Antibody replacements against a helix-turn-helix protein

The target is a helix-turn-helix protein from Sphingobacteriaceae, or possibly one domain of it: MEKVKDEEQEQFQRDLLDFINIQFISPISIKGKRPTIRQYVEIMNIRRTTINKLTTSNGYDVPISTIRKVCKYAKISIAEFFTMFEAYLKEKESVIEK

The starting binder is an antibody Fv: VH: QVQLQQSGPRLVRPSQTLSLTCAISGDSLSEDQLFYSWIRQSPSRGLEWLGRTYTGSSGRNDYAVSVKSRITVNPDTSRNQFTLQLNSVTPEDTALYYCAREDLSIIFLYIDYWGQGTLVTVSS VL: QSALTQPASVSGSPGQSITISCTGTSSGSIGYMSVSWYQQHPDKAPKVLLYDVSKRPSGVSSRFSGSKSGNTASLTISGLQAEDQADYHCSSSILIISEVFGGGTKLTVL

In silico complex, binder last:
């Protein structure tokens, strides 16, 4: 079955991917340097290919299983993750009307 | 042992740029404590976080929405210092300005060291 | 538009225990966020008392403790002493992107 292109779904996927990178991946450093992919694998217990997709893809549809591993690393529930994501969306939607 | 020493002018005219410098001693801007920020305090608004800079990620800075269009935080690893620039100031920007270091506890930041504070008055 | 609400003032006598609350508003929730507490004496910079709800940095007295229940975090000071008279600020990092502060609580030791 061919996937129907949906602008809202694609935006959701980009927003979710951006949120994961901003909140959980980008802040991680070792000795002031960006971790290697192998170091991310060790820290987050997420497969190398998945870390690569999280950090380099613009449209990766993040599976719930990957979100569960992010939550386990961060010591938050899945409910907390999505509540944080909704807060991220609200903050991002803040209009710069100045 | 970590100390944050602030410097900069205490009086700025409206529409000009407020510039402050924070020098770090007892730590290195390029070390694993990667987050350095500016906070201000006024009687009317209390403590207000303004923004931060990262040393482990080239070019990433985070800014409060309220000042995002006017603020820049610049790291200078060679001088072990970082700066605040706030453009187009008004009297509402009069406040006691602090630089700070933030530490990461798993996925959340908190401020573990504060500078001494610099009272900046914006007035004609 | 503070995302965090604190009482403006609290008071207690030496030796008593007092609690300062920090409650999220409609624009923020504490139930899944980290909370930090800062003590500020007059004319001085704030200093961290607690981070990650209840963790004490080295050098902070065990008289200071923290907890969180639902959308409210609490700072408890036991065995109140004269030097505890100060302003107390809660903060929350909803996201690593930004940080918000409560309005502050002035503690008076009677």
């Amino acid at each position: 079955m061919e996937k129907v292109k949906d602008e809202e779904q694609e935006q959701f996927q980009r927003d979710l991917l951006d949120f994961i990178n901003i909140q959980f991946i980008s802040p991680i450093s070792i000795k002031g340097k960006r971790p290697t992919i192998r170091q991310y694998v060790e820290i987050m217990n997420i497969r190398r290919t998945t870390i690569n997709k999280l950090t380099t893809s613009n449209g990766y549809d993040v599976p719930i299983s990957t979100i569960r591993k992010v939550c386990k690393y961060a010591k938050i529930s899945i409910a907390e993750f999505f509540t944080m994501f909704e807060a991220y969306l609200k903050e991002k939607e803040s209009v710069i009307e100045k | 042992q970590v100390q944050l020493q602030q410097s900069g002018p205490r009086l700025v005219r409206p529409s000009q740029t407020l510039s402050l410098t924070c020098a770090i001693s007892g730590d290195s801007l390029s070390e694993d404590q990667l987050f350095y920020s500016w906070i201000r305090q006024s009687p009317s608004r209390g403590l207000e976080w303004l923004g931060r800079t990262y040393t482990g990620s080239s070019g990433r800075n985070d800014y409060a929405v309220s000042v995002k269009s006017r603020i820049t935080v610049n790291p200078d690893t060679s001088r072990n210092q970082f700066t605040l620039q706030l453009n187009s100031v008004t009297p509402e920007d009069t406040a006691l300005y602090y630089c700070a270091r933030e530490d990461l506890s798993i996925i959340f930041l908190y401020i573990d060291y504060w500078g001494q504070g610099t009272l900046v008055t914006v007035s004609s | 538009q503070s995302a965090l609400t604190q009482p403006a003032s609290v008071s207690g006598s030496p030796g008593q225990s007092i609690t300062i609350s920090c409650t999220g508003t409609s624009s923020g929730s504490i139930g899944y966020m980290s909370v930090s507490w800062y003590q500020q004496h007059p004319d001085k910079a704030p200093k961290v008392l607690l981070y990650d709800v209840s963790k004490r940095p080295s050098g902070v007295s065990s008289r200071f403790s923290g907890s969180k229940s639902g959308n409210t975090a609490s700072l408890t000071i036991s065995g109140l002493q004269a030097e505890d008279q100060a302003d107390y600020h809660c903060s929350s990092s909803i996201l690593i992107i930004s940080e918000v502060f409560g309005g502050g609580t002035k503690l008076t030791v009677l």

Numbering is sequential along each chain. Binder residues are marked VH or VL, and unmarked residues belong to the target.

The site combines a helical surface, including Q23, F24, A74, M84 and Y88, with a loop running from S26 to R34. At the start, VH covers the loop and the area around A74, while VL CDR-L3 lies across Q23, M84 and Y88. Every structure and binding outcome here is computed rather than measured.

1. Problem: I'm worried VH L104->G might wreck binding. Should I be? Solution: Yes, binding is predicted to worsen sharply. This CDR-H3 leucine rests against P27 in the target loop, and with glycine the complex cannot be modelled reliably. Losing the side chain probably removes a hydrophobic contact and may also loosen CDR-H3. Leucine stays.

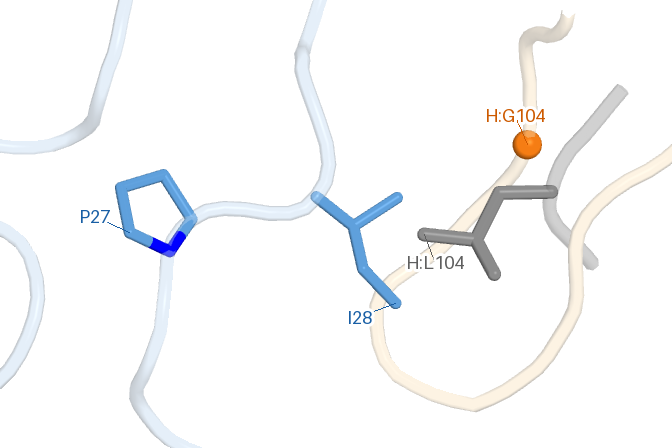
VH L104->G is shown near P27 and I28, with the old side chain gray, the new one orange and target residues blue. In every panel, a dashed line is a polar contact in that particular model; the discussion ignores those that don't recur across predictions.

2. Problem: Assume VH I107->K is introduced. Is binding predicted to drop? Solution: Yes, it is predicted to drop. In CDR-H3, the isoleucine nestles against F24, A74 and I76 while its backbone hydrogen-bonds to Q23. Lysine yields no dependable structure, but a charge plausibly fits poorly on so nonpolar a patch. The replacement is discarded.

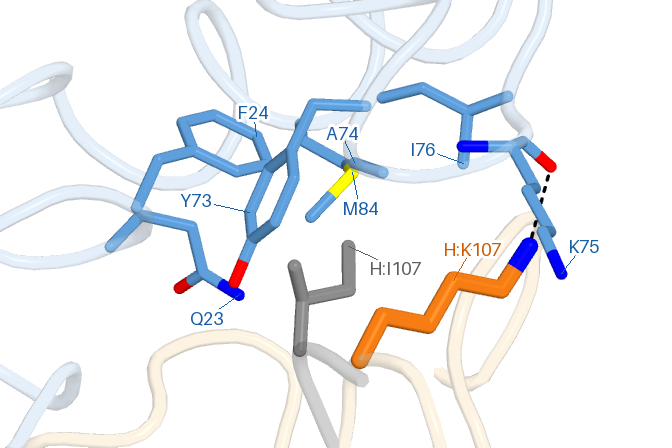
VH I107->K is shown with Q23, F24, Y73, A74, K75, I76 and M84.

3. Problem: Can you tell me whether VH I107->M damages the interface? Solution: Yes, binding likely suffers. Methionine is hydrophobic, yet its placement is also uncertain. Together with the lysine result, this suggests that the patch around F24 and A74 prefers isoleucine's compact, branched shape, which the design keeps.

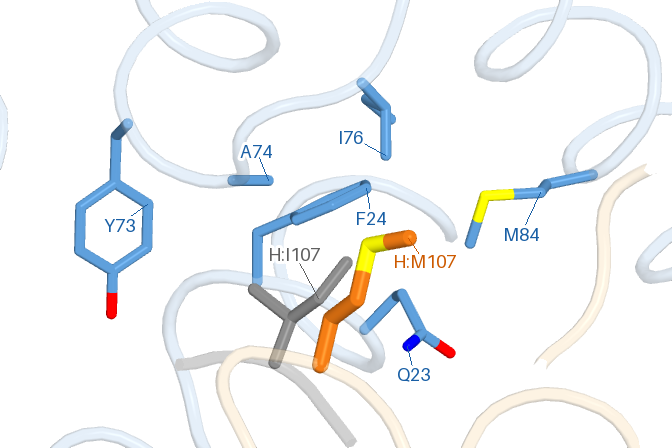
VH I107->M is shown with Q23, F24, Y73, A74, I76 and M84.

4. Problem: Should I worry that VH F108->V might hurt binding? Solution: Yes, predicted binding worsens. This CDR-H3 phenylalanine lies against M84, a favorable pairing of aromatic ring and methionine. Valine may be too short to reach, although its contacts cannot be assigned with confidence. Phenylalanine is retained.

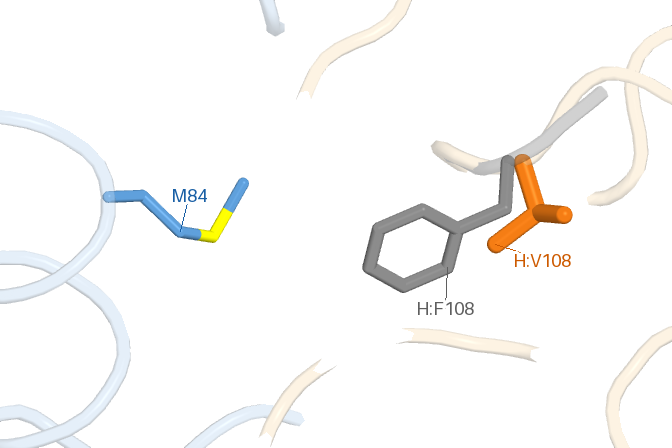
VH F108->V is shown beside M84.

5. Problem: Suppose VH L34->A is made. Does predicted binding fall? Solution: Yes, it is predicted to fall. The CDR-H1 leucine covers S29 and G32 in the target loop. Alanine presumably covers less, though no trustworthy model shows where it sits. The starting sequence remains the best design so far.

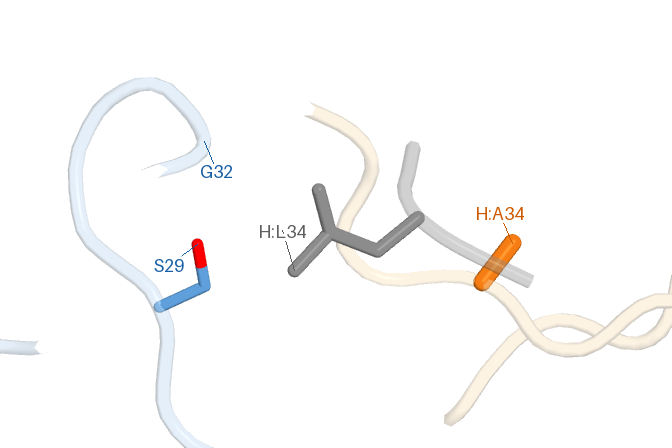
VH L34->A is shown with S29 and G32.

6. Problem: Do VL G28->D, VL I30->V and VL I94->L together damage the interface? Solution: No, they likely benefit binding. In CDR-L3, VL I94 only grazes M84, whereas leucine settles against both Q23 and M84. In CDR-L1, VL D28 brushes T83 where glycine has no lasting contact, and neither residue at VL position 30 engages the target consistently. Leucine's different branching may fit the helical surface better, but this round cannot separate the three effects. All three enter the best design so far.

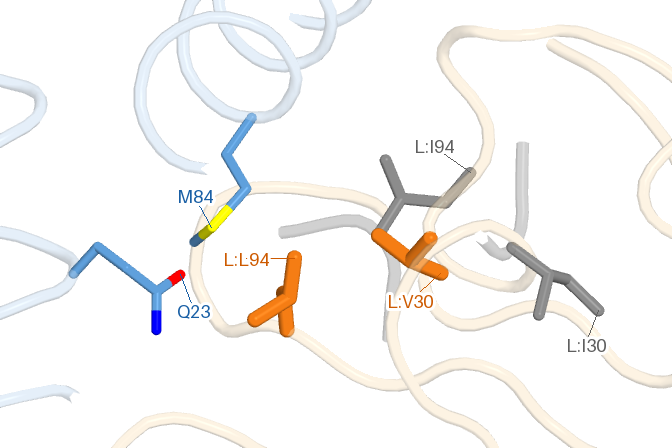
VL I94->L and VL I30->V are shown with Q23 and M84, with the earlier binder superimposed on the variant's pose.

7. Problem: I'm worried VL I96->F might spoil binding. Should I be? Solution: Yes, binding is predicted to be far worse. This CDR-L3 isoleucine now sits among F19, I22, Q23 and Y88, with its backbone hydrogen-bonded to Q23. The variant has no convincing bound arrangement, perhaps because a rigid ring crowds that space. Isoleucine stays.

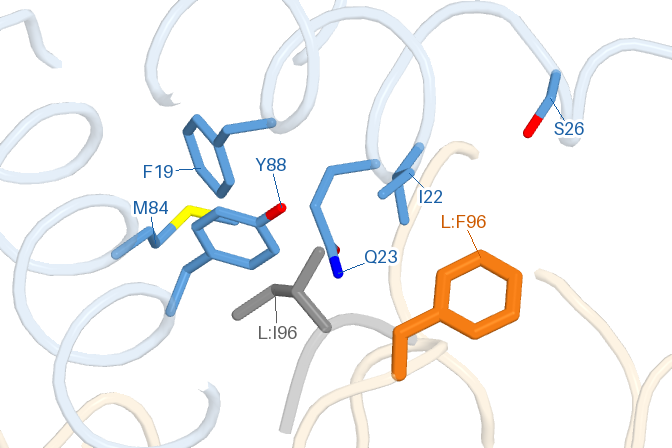
VL I96->F is shown with F19, I22, Q23, S26, M84 and Y88.

8. Problem: Assume VL L94->S is introduced. Is binding expected to drop? Solution: Yes, the predicted drop is large. Leucine leans on Q23 and M84, while the serine variant cannot be placed reliably. A small polar side chain probably cannot supply the same packing, so leucine is kept.

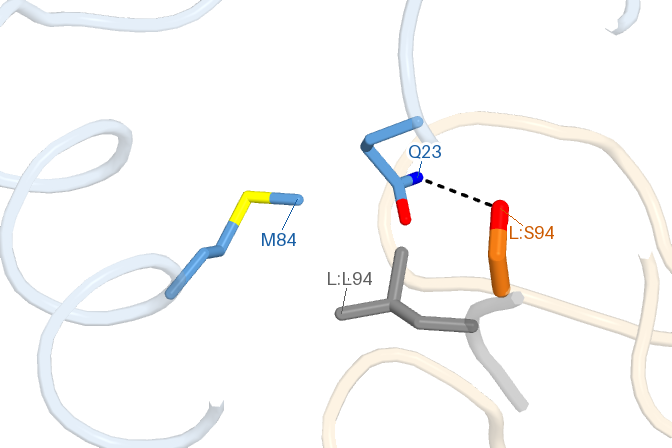
VL L94->S is shown with Q23 and M84.

9. Problem: Can you tell me whether VH S58->H harms the interface? Solution: No, binding likely holds. At this CDR-H2 position, serine and histidine both merely skim S26, which suggests room for a larger residue but little to gain from it. The best design so far keeps serine.

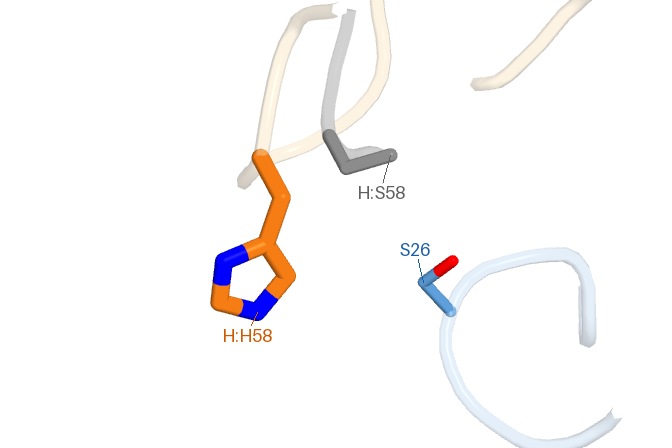
VH S58->H is shown beside S26.

10. Problem: Is VH Q33->N a reason to worry about binding? Solution: No, it is predicted to enhance it. The CDR-H1 glutamine hydrogen-bonds to the backbone of S29, whereas asparagine bonds to S29 through its own backbone. Shortening the amide side chain by one carbon may let the two loops fit together more comfortably. Asparagine is carried forward.

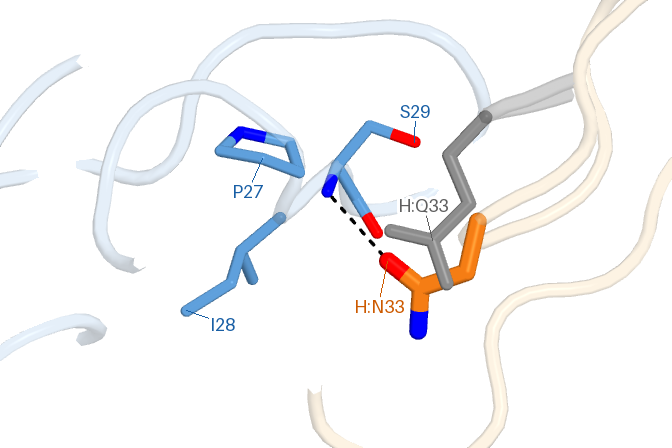
VH Q33->N is shown with P27, I28 and S29.

11. Problem: If VH I106->W is introduced, is binding predicted to decline? Solution: Yes, it is predicted to decline steeply. This CDR-H3 isoleucine fits against Y73, A74 and K75, where a target helix ends. Tryptophan may be too bulky there, though the modelled complex is too uncertain to show a clash. The replacement is dropped.

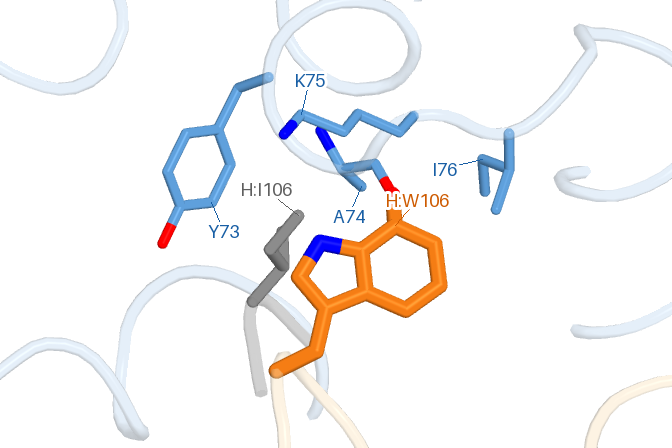
VH I106->W is shown with Y73, A74, K75 and I76.

12. Problem: Could you say whether VH Y54->Q damages the interface? Solution: No, it likely benefits binding. The CDR-H2 tyrosine rests on P27, while glutamine hydrogen-bonds to S26, including its backbone. A flexible amide seems well suited to this polar part of the loop. Contacts also shift elsewhere: VH E31 meets G32, and the backbone of VH D32 bonds to S29 and to the backbone of G32. Meanwhile, VH R60 loses its hydrogen bonds to S26 and the I22 backbone, and VL L94 loses contact with A87. The gain may reflect this whole rearrangement, and glutamine joins the best design so far.

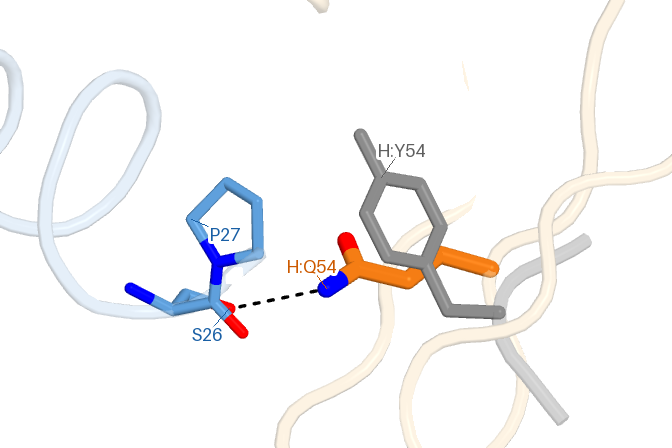
VH Y54->Q is shown with S26 and P27.

13. Problem: I'm worried VH S58->N might weaken binding. Should I be? Solution: No, it seems to leave predicted binding alone. Serine now hydrogen-bonds to R34, and asparagine lies against that arginine instead. VL Y32 also takes over contact with E80 from VL M33. These exchanges may roughly cancel, and serine stays.

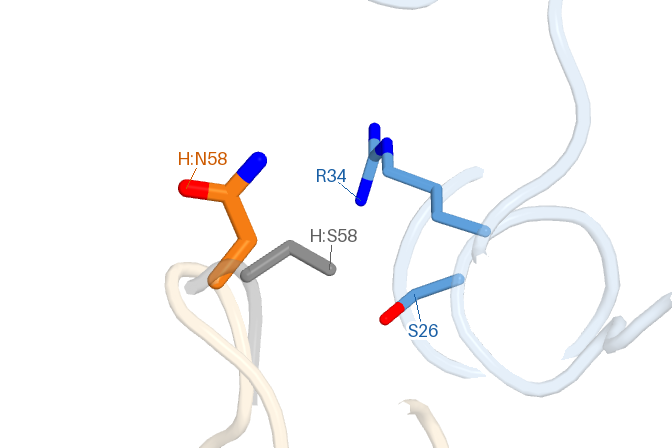
VH S58->N is shown with S26 and R34.

14. Problem: Assume VL I96->Q is made. Is binding predicted to drop? Solution: Yes, predicted binding drops. Isoleucine at this stage contacts Q23 and P27 and retains its backbone hydrogen bond to Q23. Glutamine lies against I22 and Y88 instead, without that bond. Since phenylalanine also fares poorly, both shape and nonpolar character appear to matter. Isoleucine is retained.

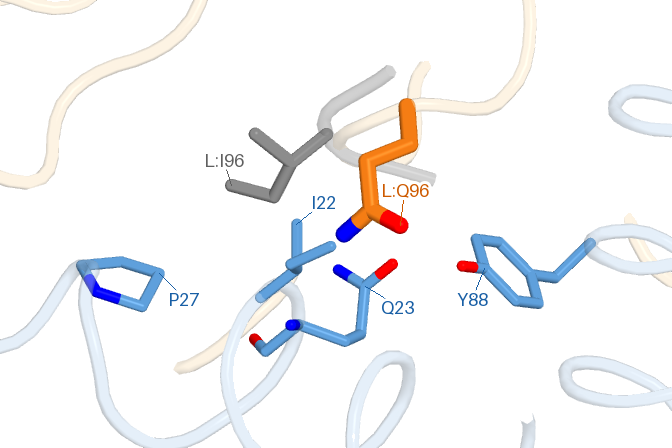
VL I96->Q is shown with I22, Q23, P27 and Y88.

15. Problem: Can you tell me whether VL S98->A damages the interface? Solution: No, binding likely holds. Either residue at this CDR-L3 position makes only glancing contact with E91, so the hydroxyl appears to contribute little. The replacement is not carried forward.

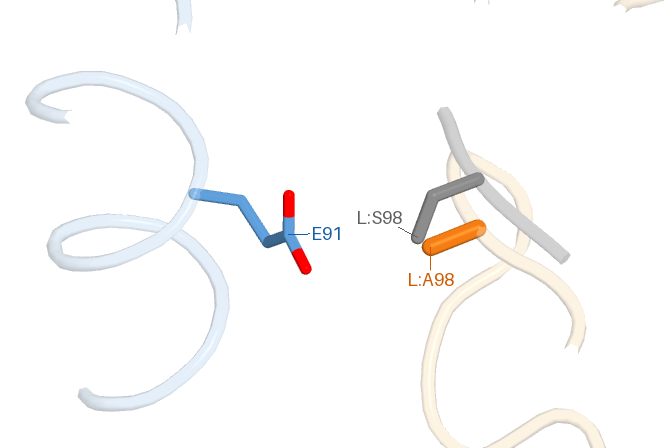
VL S98->A is shown beside E91.

The overall best design comes from round 12 and carries VH Q33->N, VH Y54->Q, VL G28->D, VL I30->V and VL I94->L. It is predicted to bind far better than the start, and its interface is modelled with confidence.

Its sequence is: VH: QVQLQQSGPRLVRPSQTLSLTCAISGDSLSEDNLFYSWIRQSPSRGLEWLGRTQTGSSGRNDYAVSVKSRITVNPDTSRNQFTLQLNSVTPEDTALYYCAREDLSIIFLYIDYWGQGTLVTVSS VL: QSALTQPASVSGSPGQSITISCTGTSSDSVGYMSVSWYQQHPDKAPKVLLYDVSKRPSGVSSRFSGSKSGNTASLTISGLQAEDQADYHCSSSLLIISEVFGGGTKLTVL

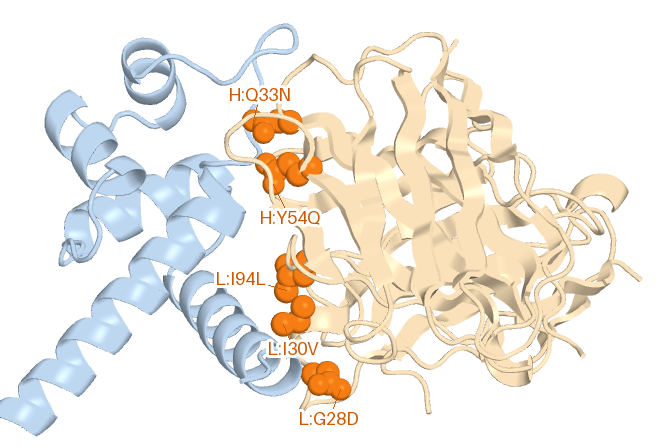
The final complex is shown with the target pale blue, the binder pale orange and side chains that differ from the start as orange spheres.

So what does this target want? On and around its helices, the predictions favor closely fitted hydrophobic side chains: VH I106 and VH I107 around A74, VL L94 on M84, and VL I96 against Q23 and P27. The backbones of VH I107 and VL I96 also hydrogen-bond to Q23. VH F108 and VH L34 are preferred over the smaller residues tried, although neither is a prominent contact in the final model.

Along the target loop, the predictions favor keeping VH L104 against P27, with amide side chains nearby. In the final model, VH N33 bonds to the backbone of S26 and I28, and VH Q54 bonds to S26. VH S58 and VL S98 tolerate the replacements tried, without gain.

The predictions argue against trimming the hydrophobic contacts to glycine, alanine or valine, making them polar or charged, or putting large rings at VH 106 and VL 96. At VH 107, even methionine is predicted to bind worse, so shape deserves as much attention as hydrophobicity.